# Tuning a minibinder against an actinomycete protein

The target is a pyridoxamine 5'-phosphate oxidase N-terminal domain-containing protein from Actinomycetes. Its binding site spans helices, strands and loops, mixing nonpolar and charged side chains.

Target sequence: MGDKINDLDDVSAFTLNLEERERLFELQNECTVCWTNRDGWPVAMPHSFVWDSGRFWVHTTTKRKRVQALRDRPESCVVVTSLGVESGGAMVTAKTRAVVHDGDRDRVRWLLPLFLKRVGMAADDESFRQQMKLLDTPSRVVIEFEPVDVFTYDSSKLRAAVTASGFNNWAQQ

Starting minibinder, 67 residues: MVKYADLSPESRQMVFEMLEALMDGDKERLSELFEKLNSEFTAKQRAGVLAMVPRMVQYFGMHDNGY

Structure prediction before any mutation:
Amino acid sequence: MGDKINDLDDVSAFTLNLEERERLFELQNECTVCWTNRDGWPVAMPHSFVWDSGRFWVHTTTKRKRVQALRDRPESCVVVTSLGVESGGAMVTAKTRAVVHDGDRDRVRWLLPLFLKRVGMAADDESFRQQMKLLDTPSRVVIEFEPVDVFTYDSSKLRAAVTASGFNNWAQQ
Amino acid sequence: MVKYADLSPESRQMVFEMLEALMDGDKERLSELFEKLNSEFTAKQRAGVLAMVPRMVQYFGMHDNGY
Repeated sequence: MGDKINDLDDVSAFTLNLEERERLFELQNECTVCWTNRDGWPVAMPHSFVWDSGRFWVHTTTKRKRVQALRDRPESCVVVTSLGVESGGAMVTAKTRAVVHDGDRDRVRWLLPLFLKRVGMAADDESFRQQMKLLDTPSRVVIEFEPVDVFTYDSSKLRAAVTASGFNNWAQQ
Repeated sequence: MVKYADLSPESRQMVFEMLEALMDGDKERLSELFEKLNSEFTAKQRAGVLAMVPRMVQYFGMHDNGY
């Protein structure tokens, strides 16, 4: 039985532990990356990612403005949710520090096979070769996001605690 | 949702060629590929290709303009 709720606005007890976070990161292929543009505005975009070595790994082309933004201002944010991959209401928001791995062709060649297997786009040897031909180019860049602070929420745990406390049937009190 | 692995070999090849043309900015090639997709593929194959190409554009970080 989870914690009983004394204040429906206080959900700080309903978190993902480390195992639950890592399971989510293995199940979900998409995150939201947030960076600060040169004018000081937050900008956010969906990215596919790989979770490895305690970091989020994404790839893109050097032509995207987000790449330069993250070189200049590595303070960033990565959000992963269970939407589309599981019925639970899990969310992870990470304050991150970005590293743009400029010119690191070995790191591109390390990440791309992991990425292609996760998203199911290396169905056979020919498919893998074709995707690598498209992606393993001088313009491809890997961005590493190291979590420095993590906030989580699991609405299924809140729902279980509400059910245990009887709040959903208060009229019967 | 259409999975890449469930596409026919012909559909996977079409996806690859369309992505290559998009990355090259080759509008004439894209037009030829759309004509081929409409004339030489079944409705099911065509739907799979058209669902997959935009999803792969996002997965490859090629999505959006100006960010």

Every structure and outcome here is computed, not measured. Mutations are always in the binder, and each trial is compared with the working design, the best so far.

## Trial 1

Q: Binder Ala5 grazes target Gly120 and Ala123, while Tyr59 rests against target Phe115, Val119 and Met121. True or false: A5K with Y59F would cost some binding?

A: True, predicted binding falls, and the starting design stays. Both new residues keep those contacts, but binder Phe60 loses target Phe115. Removing the hydroxyl may shift the neighboring packing.

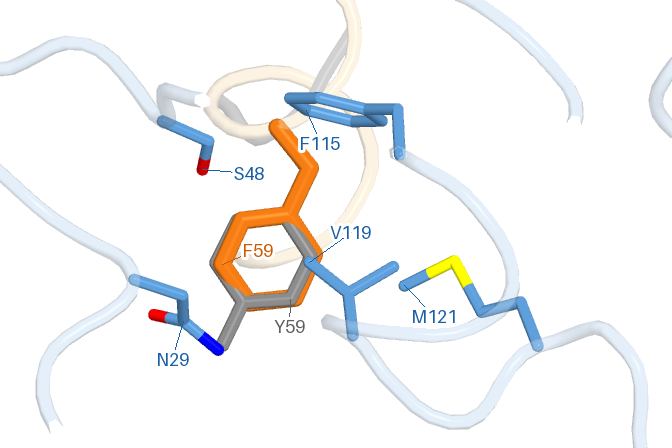
Y59F near target Phe115, Val119 and Met121, with the old side chain gray, the new one orange and target residues blue. The close-ups each come from a single predicted structure, whose polar contacts are dashed; the description keeps to bonds found in a majority of the models.

## Trial 2

Q: Binder Met56 and Tyr59, in helix 3, share target Met121 as a partner. Does binding rise after M56Q and Y59M?

A: Yes, it is predicted to rise, and this becomes the working design. Gln56 keeps that contact and hydrogen-bonds to target Gln131, while Met59 meets target Glu30, Pro46 and His47. Either the polar amide or the flexible methionine could improve the fit.

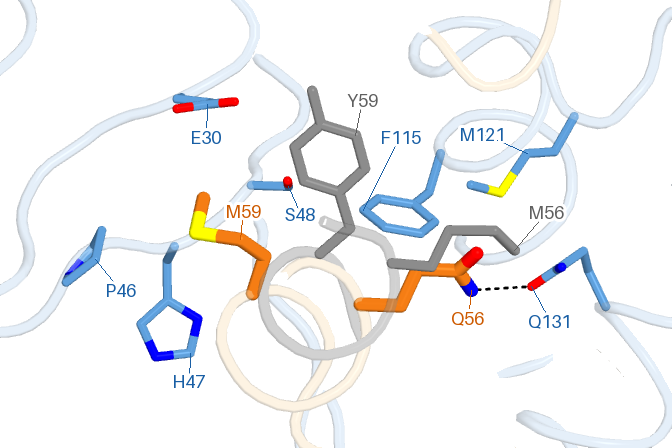
Y59M and M56Q among target Glu30, Pro46, His47, Met121 and Gln131.

## Trial 3

Q: Binder Phe16 covers target Gln130, Lys133 and Leu134, Met23 touches the same leucine, and Asp64 forms a salt bridge with target Arg64. Are F16L, M23Y and D64W a help, a hindrance, or neither?

A: A large hindrance in the prediction. The binder cannot be placed reliably, so its new contacts are unknown. Trading a charge pair for a bulky ring is one possible cause.

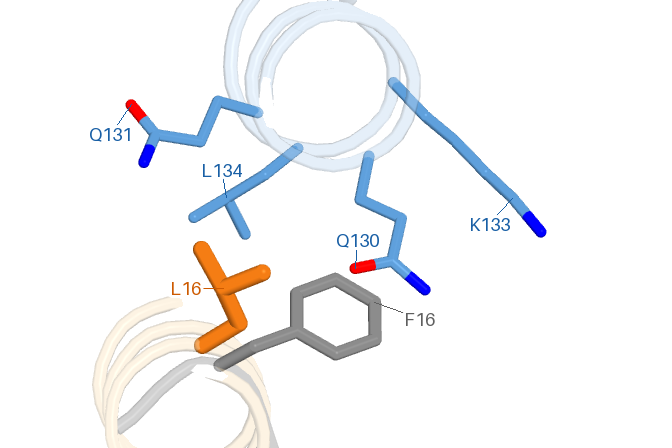
F16L beside target Gln130, Lys133 and Leu134.

## Trial 4

Q: Binder Tyr4 contacts target Met121 and Ser127, Leu19 touches target Leu134, and the His63 backbone bonds to target Arg64. True or false: Y4N, L19V and H63F would weaken binding?

A: True, modelled binding drops sharply. Asn4 and Val19 keep those partners, but Phe63 only skims the arginine, and binder Phe60 loses its backbone bond to target Arg140. The bulkier, nonpolar Phe63 may disturb the end of helix 3.

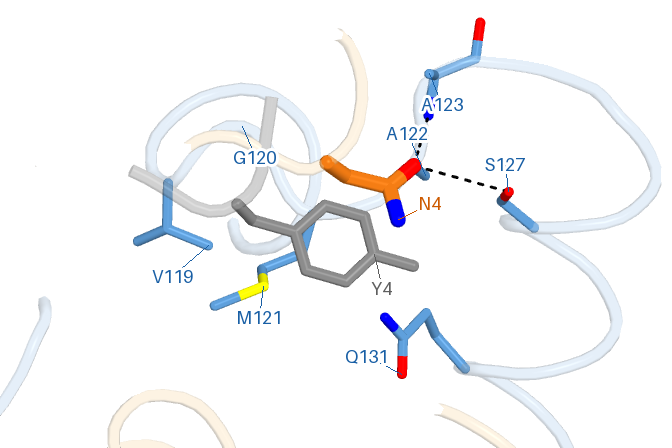
Y4N with target Met121, Ala123 and Ser127.

## Trial 5

Q: Binder Phe16 lies along target Gln130, Lys133 and Leu134, and Gln58 sits against target Pro46. Does binding rise after F16Q and Q58I?

A: No, it is predicted to fall. Gln16 hydrogen-bonds to target Gln130 and Gln131 but leaves the lysine and leucine, and Ile58 makes only faint contact. The new bonds apparently do not repay the lost packing.

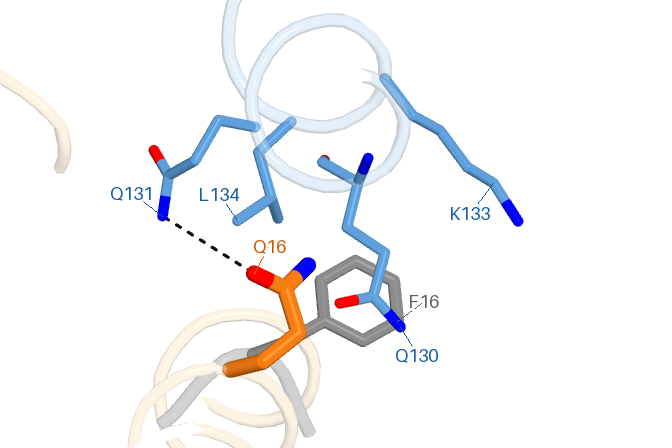
F16Q beside target Gln130, Gln131, Lys133 and Leu134.

## Trial 6

Q: Binder Ala5 brushes target Gly120, Met62 lies on target Leu134 and Leu135, and Asp64 contacts target Lys63 and Arg64. What is your verdict on A5Q, M62L and D64Q: help, hindrance, or neither?

A: A severe predicted hindrance. No dependable complex emerges to explain it, though removing a negative charge beside basic target residues could contribute.

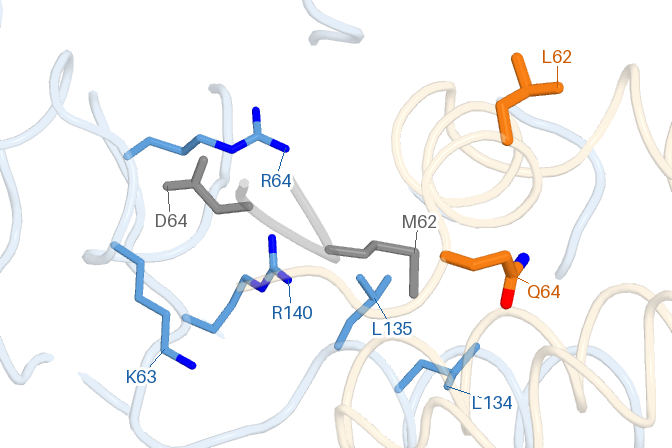
M62L and D64Q laid onto the earlier design's pose, near target Lys63, Arg64, Leu134 and Leu135.

## Trial 7

Q: In the binder's tail, Met62 touches target Leu134 and Leu135, while the His63 and Tyr67 backbones bond to target Arg64 and Arg66 respectively. True or false: M62L, H63G and Y67Q would cost binding?

A: True, some computed binding is lost. The binder sits differently, and none of the new residues holds a lasting contact. Glycine may leave the tail too flexible to settle.

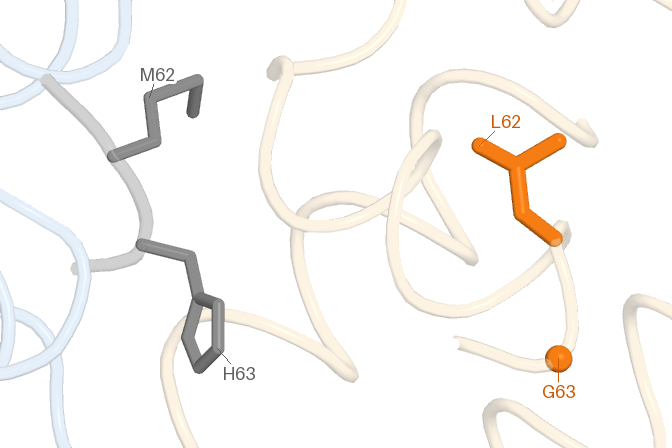
M62L and H63G with the old binder laid onto the new pose and no target residue near enough to draw.

## Trial 8

Q: Binder Leu19 meets target Leu134, Gln58 meets target Pro46, and Phe60 nestles among target Phe115, Met121 and Leu135. Does binding rise after L19Y, Q58V and F60R?

A: No, it is expected to fall steeply. There is no trustworthy placement to inspect, but burying arginine's charge in a nonpolar pocket would probably be costly.

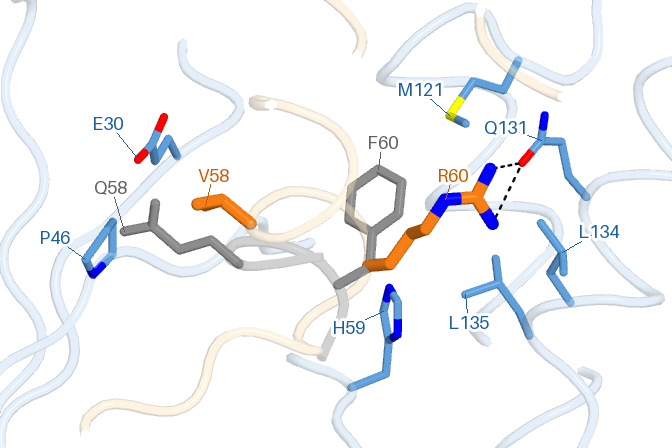
F60R and Q58V with target Glu30, Pro46, Met121 and Leu135.

## Trial 9

Q: Binder Phe16 spans target Gln130, Lys133 and Leu134, and Gln56 contacts target Met121 and Gln131. Would F16L with Q56R help, hinder, or do neither?

A: It hinders predicted binding greatly. Leu16 shifts toward target Glu126 and Ser127, and Arg56 bonds to the backbone of target Val119. Binder Arg12, Gln13 and Leu19 lose their contacts with target Asp124, Gln130 and Leu134, suggesting that helix 1 slips, perhaps for want of its aromatic ring.

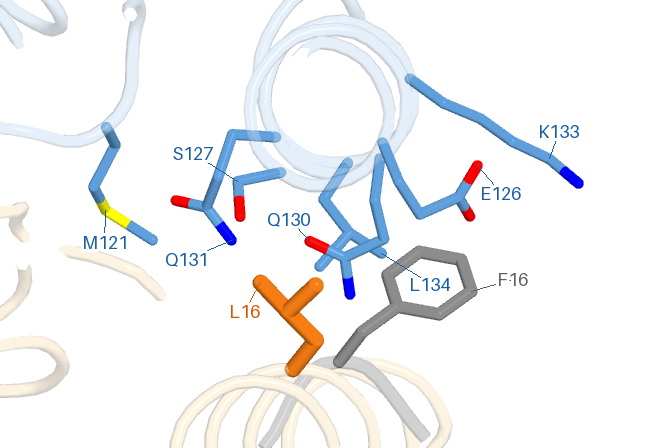
F16L near target Glu126, Ser127, Gln130 and Leu134.

## Trial 10

Q: Binder Ala43 has no stable target contact, Gln56 bonds to target Gln131, and the Tyr67 backbone bonds to target Arg66. True or false: A43P, Q56M and Y67I would weaken binding?

A: False; predicted binding is about the same, and the working design stays. Met56 touches target Met121, and Ile67 meets target Val43. Binder Tyr4 takes over the bond to target Gln131, which may offset the losses.

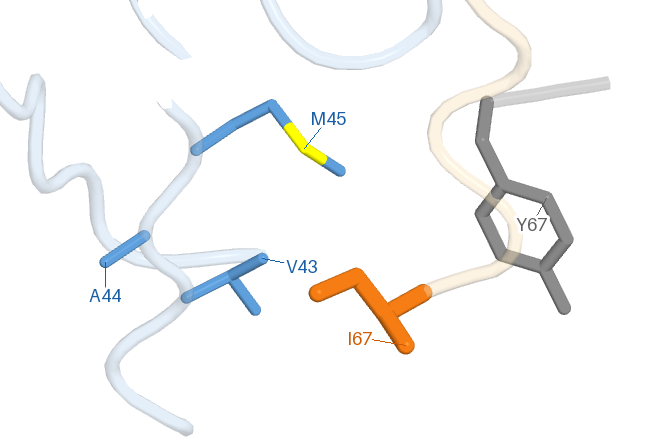
Y67I near target Val43, Ala44 and Met45, with the old binder laid onto the new pose.

## Trial 11

Q: Binder Phe60 sits among target Phe115, Met121 and Leu135, and Asp64 pairs with target Arg64. Does binding rise after F60L and D64Q?

A: No, modelled binding falls a long way. Leu60 retains only target Leu135, while Gln64 loses the salt bridge and hydrogen-bonds to target Arg66. An underfilled pocket and the missing charge are both plausible causes.

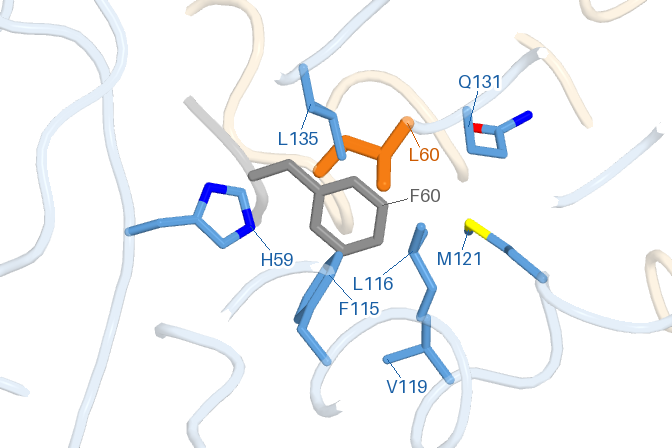
F60L among target Phe115, Met121 and Leu135.

## Trial 12

Q: Binder Phe60 occupies that pocket, its backbone bonded to target Arg140, and Asp64 contacts target Lys63 and Arg64. Are F60Y and D64G a help, a hindrance, or neither?

A: A hindrance, as computed. The binder adopts another orientation, with Tyr60 bonding to target Glu30 and Gly64 holding no regular contact. Swapping a salt bridge for a flexible glycine may unmoor the tail, but the mutations' effects cannot be separated here.

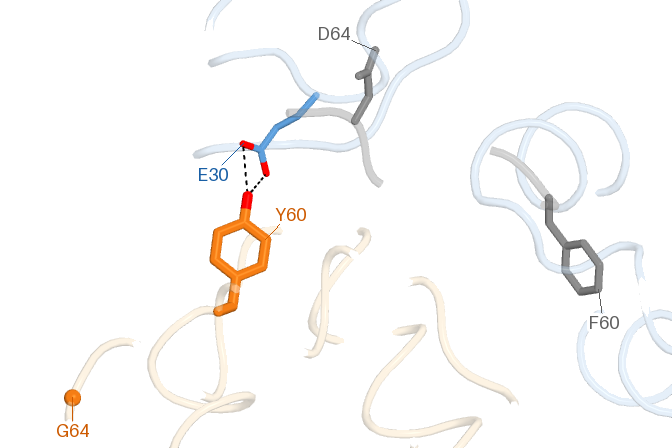
F60Y and D64G with target Glu30, the old binder laid onto the new pose.

## Trial 13

Q: Binder Gln58 touches target Pro46, Phe60 fills the pocket by target Phe115, and Asp64 pairs with target Arg64. True or false: Q58P, F60Y and D64G would cost binding?

A: True, and the predicted loss is large. Tyr60 fits against target Phe115, Leu116 and Leu135 and bonds to target Gln131, but Pro58 and Gly64 hardly engage. Proline may distort helix 3, compounding the lost salt bridge.

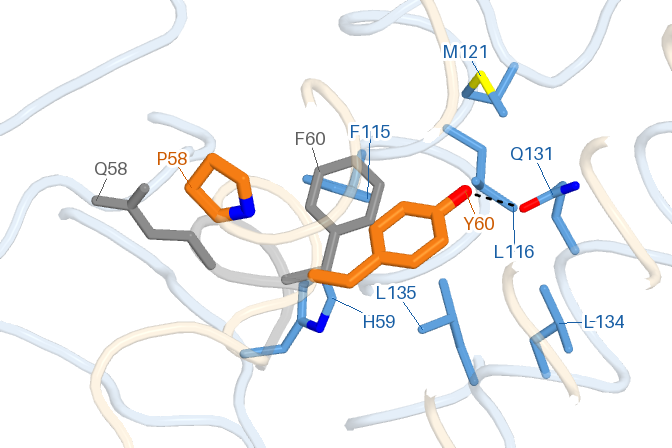
F60Y and Q58P with target Phe115, Leu116, Gln131 and Leu135.

## Trial 14

Q: Binder Met23 touches target Leu134, Phe60 contacts target Phe115, Met121 and Leu135, and Gly66 brushes target Lys65. Does binding rise after M23R, F60Y and G66P?

A: Yes, predicted binding rises, and all three enter the working design. Arg23 hydrogen-bonds to the backbone of target Lys133 and Leu134 and leans on target Thr137. Tyr60 contacts target His59, Phe115, Leu116, Leu134 and Leu135, and bonds to target Gln131 in place of binder Gln56. Pro66 still only brushes the lysine. Added hydrogen bonds, a fuller pocket and a stiffer tail could each contribute.

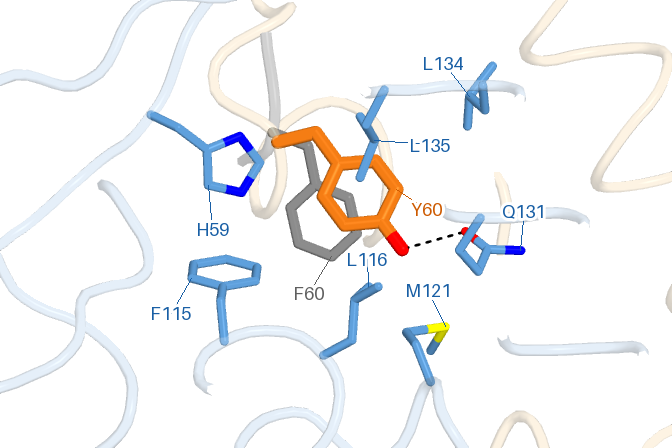
F60Y among target His59, Phe115, Leu116, Gln131 and Leu135.

## Trial 15

Q: Binder Phe34 has no lasting target contact, Asn65 touches target Met45 and bonds to target Arg66, and Tyr67 skims target Asn37, Val43 and Lys65. Do F34L, N65V and Y67Q help, hinder, or do neither?

A: They hinder modelled binding. Leu34 stays off the interface, Gln67 makes only light contact, and Val65 keeps target Met45 alone. Valine's side chain cannot hydrogen-bond, which may be part of the cost.

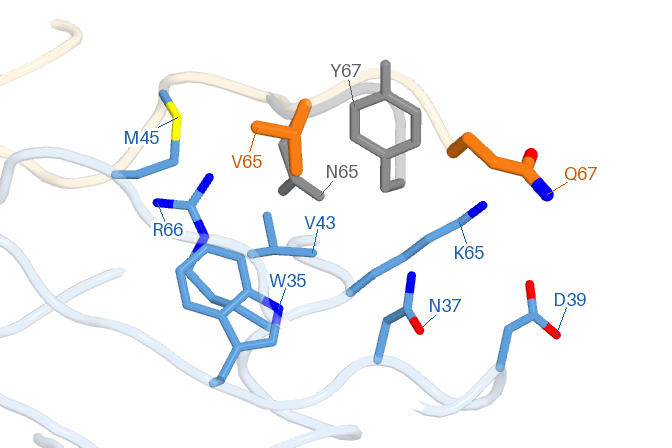
N65V and Y67Q near target Asn37, Met45, Lys65 and Arg66.

## Trial 16

Q: Binder Pro9 and Ser39 lack stable target contacts, while Asn65 engages target Met45 and Arg66. True or false: P9K, S39R and N65V would weaken binding?

A: False; predicted binding is roughly retained, and the working design stays. Lys9 and Arg39 find no partner, and Val65 keeps only target Met45. Binder Arg23 gains packing against target Leu134, possibly compensating for the lost bond.

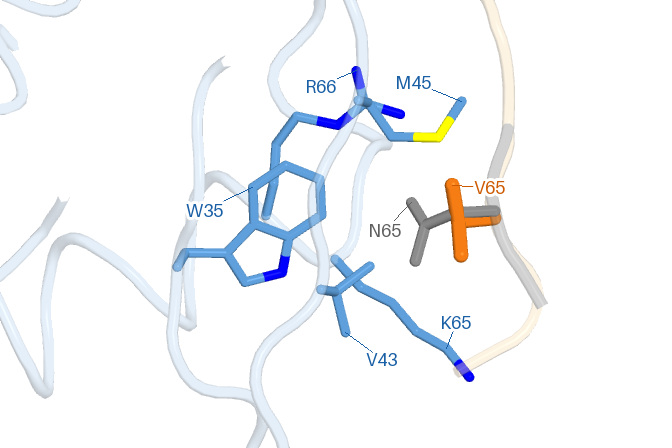
N65V near target Trp35, Met45 and Arg66.

## Trial 17

Q: Binder Met62 now grazes target Arg64 and Arg140, and Tyr67 lightly meets target Asn37, Val43 and Lys65. Does binding rise after M62L and Y67Q?

A: No, computed binding falls. The Leu62 backbone bonds to target Arg64, and Gln67 bonds to target Asn37 and Lys65. Losses elsewhere may outweigh these gains: binder Phe16 leaves target Leu134, binder Arg23 leaves target Thr137, and binder His63 loses its side-chain bond to target Arg66.

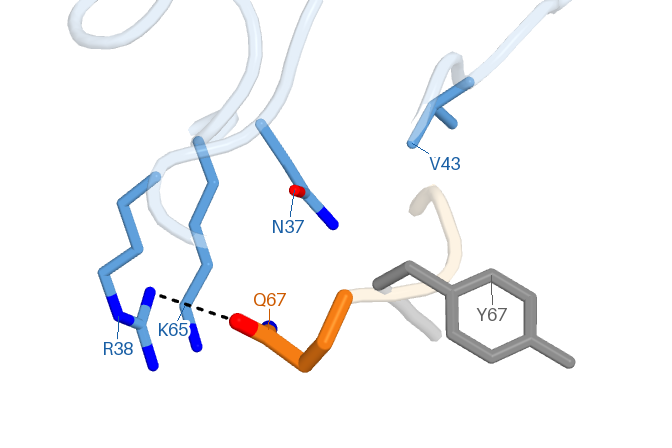
Y67Q beside target Asn37, Val43 and Lys65.

## Trial 18

Q: Binder Asn38 has no regular target partner, and Tyr67 skims target Asn37, Val43 and Lys65. What is your verdict on N38K with Y67Q: help, hindrance, or neither?

A: A predicted hindrance. Lys38 remains unengaged, while Gln67 makes backbone bonds with target Lys65 and Arg66. Binder Gln58 loses target Glu30 and Pro46, and binder Tyr60 loses target His59, so the tail's new grip may pull on helix 3.

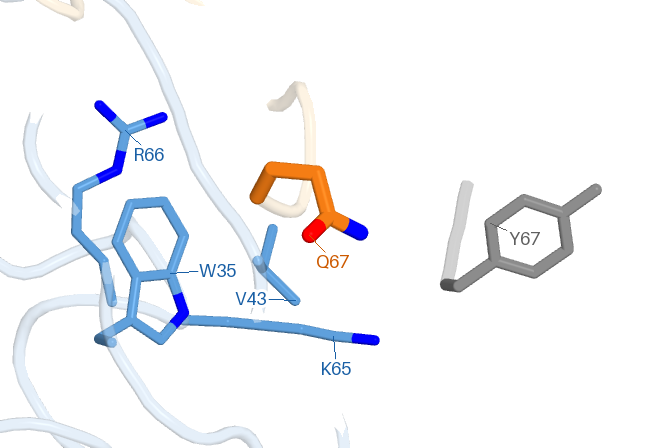
Y67Q near target Trp35, Lys65 and Arg66, with the old binder laid onto the new pose.

## Trial 19

Q: Binder Ser39 makes no lasting target contact, and Asn65 engages target Met45 and Arg66. True or false: S39R with N65V would cost binding?

A: True, predicted binding declines. Arg39 finds no partner, and Val65 merely grazes target Arg64 and Arg66, suggesting a looser tail. Only P9K separates this from trial 16, and since that position lies off the interface, its contacts do not explain the difference.

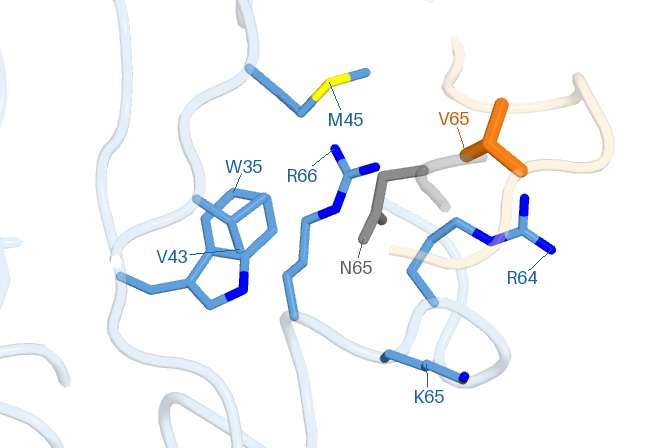
N65V near target Met45, Arg64 and Arg66.

## The best design

The best design comes from trial 14 and carries M23R, M56Q, Y59M, F60Y and G66P. It is predicted to bind far better than the start, with a confidently modelled interface.

Final sequence: MVKYADLSPESRQMVFEMLEALRDGDKERLSELFEKLNSEFTAKQRAGVLAMVPRQVQMYGMHDNPY

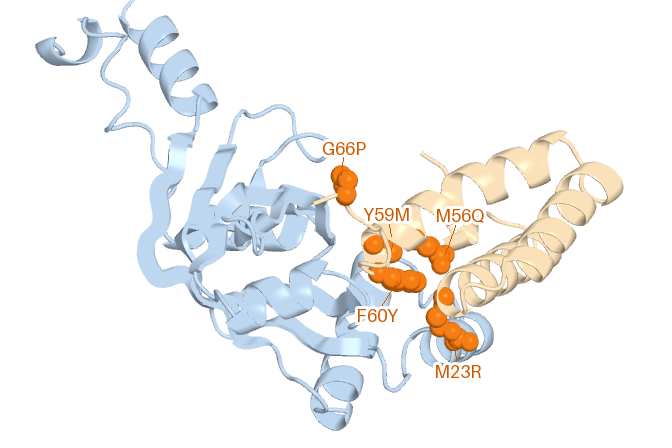
The final complex, with the target pale blue, the binder pale orange and side chains that differ from the start as orange spheres.

## What this target wants from a binder

Mutations came in groups, so preferences at single positions are inferences. The predictions favor an aromatic ring at binder position 60, in the pocket around target Phe115 and Leu135, where tyrosine can also bond to target Gln131. Nearby, they favor methionine at binder position 59 and glutamine at 58, with glutamine or methionine tolerated at 56.

Along helix 1, they favor binder Phe16 and Leu19 against target Leu134, binder Arg12 paired with target Asp124, and binder Arg23 reaching the target backbone. In the tail, binder His63, Asp64 and Asn65 offer polar and acidic groups suited to target Arg64 and Arg66.

The predictions disfavor sets that replace binder Phe16, Gln58, Met62, His63 or Asp64, or that put leucine or arginine at 60, arginine at 56, or glutamine at 67. New hydrogen bonds appear most useful when the central packing survives.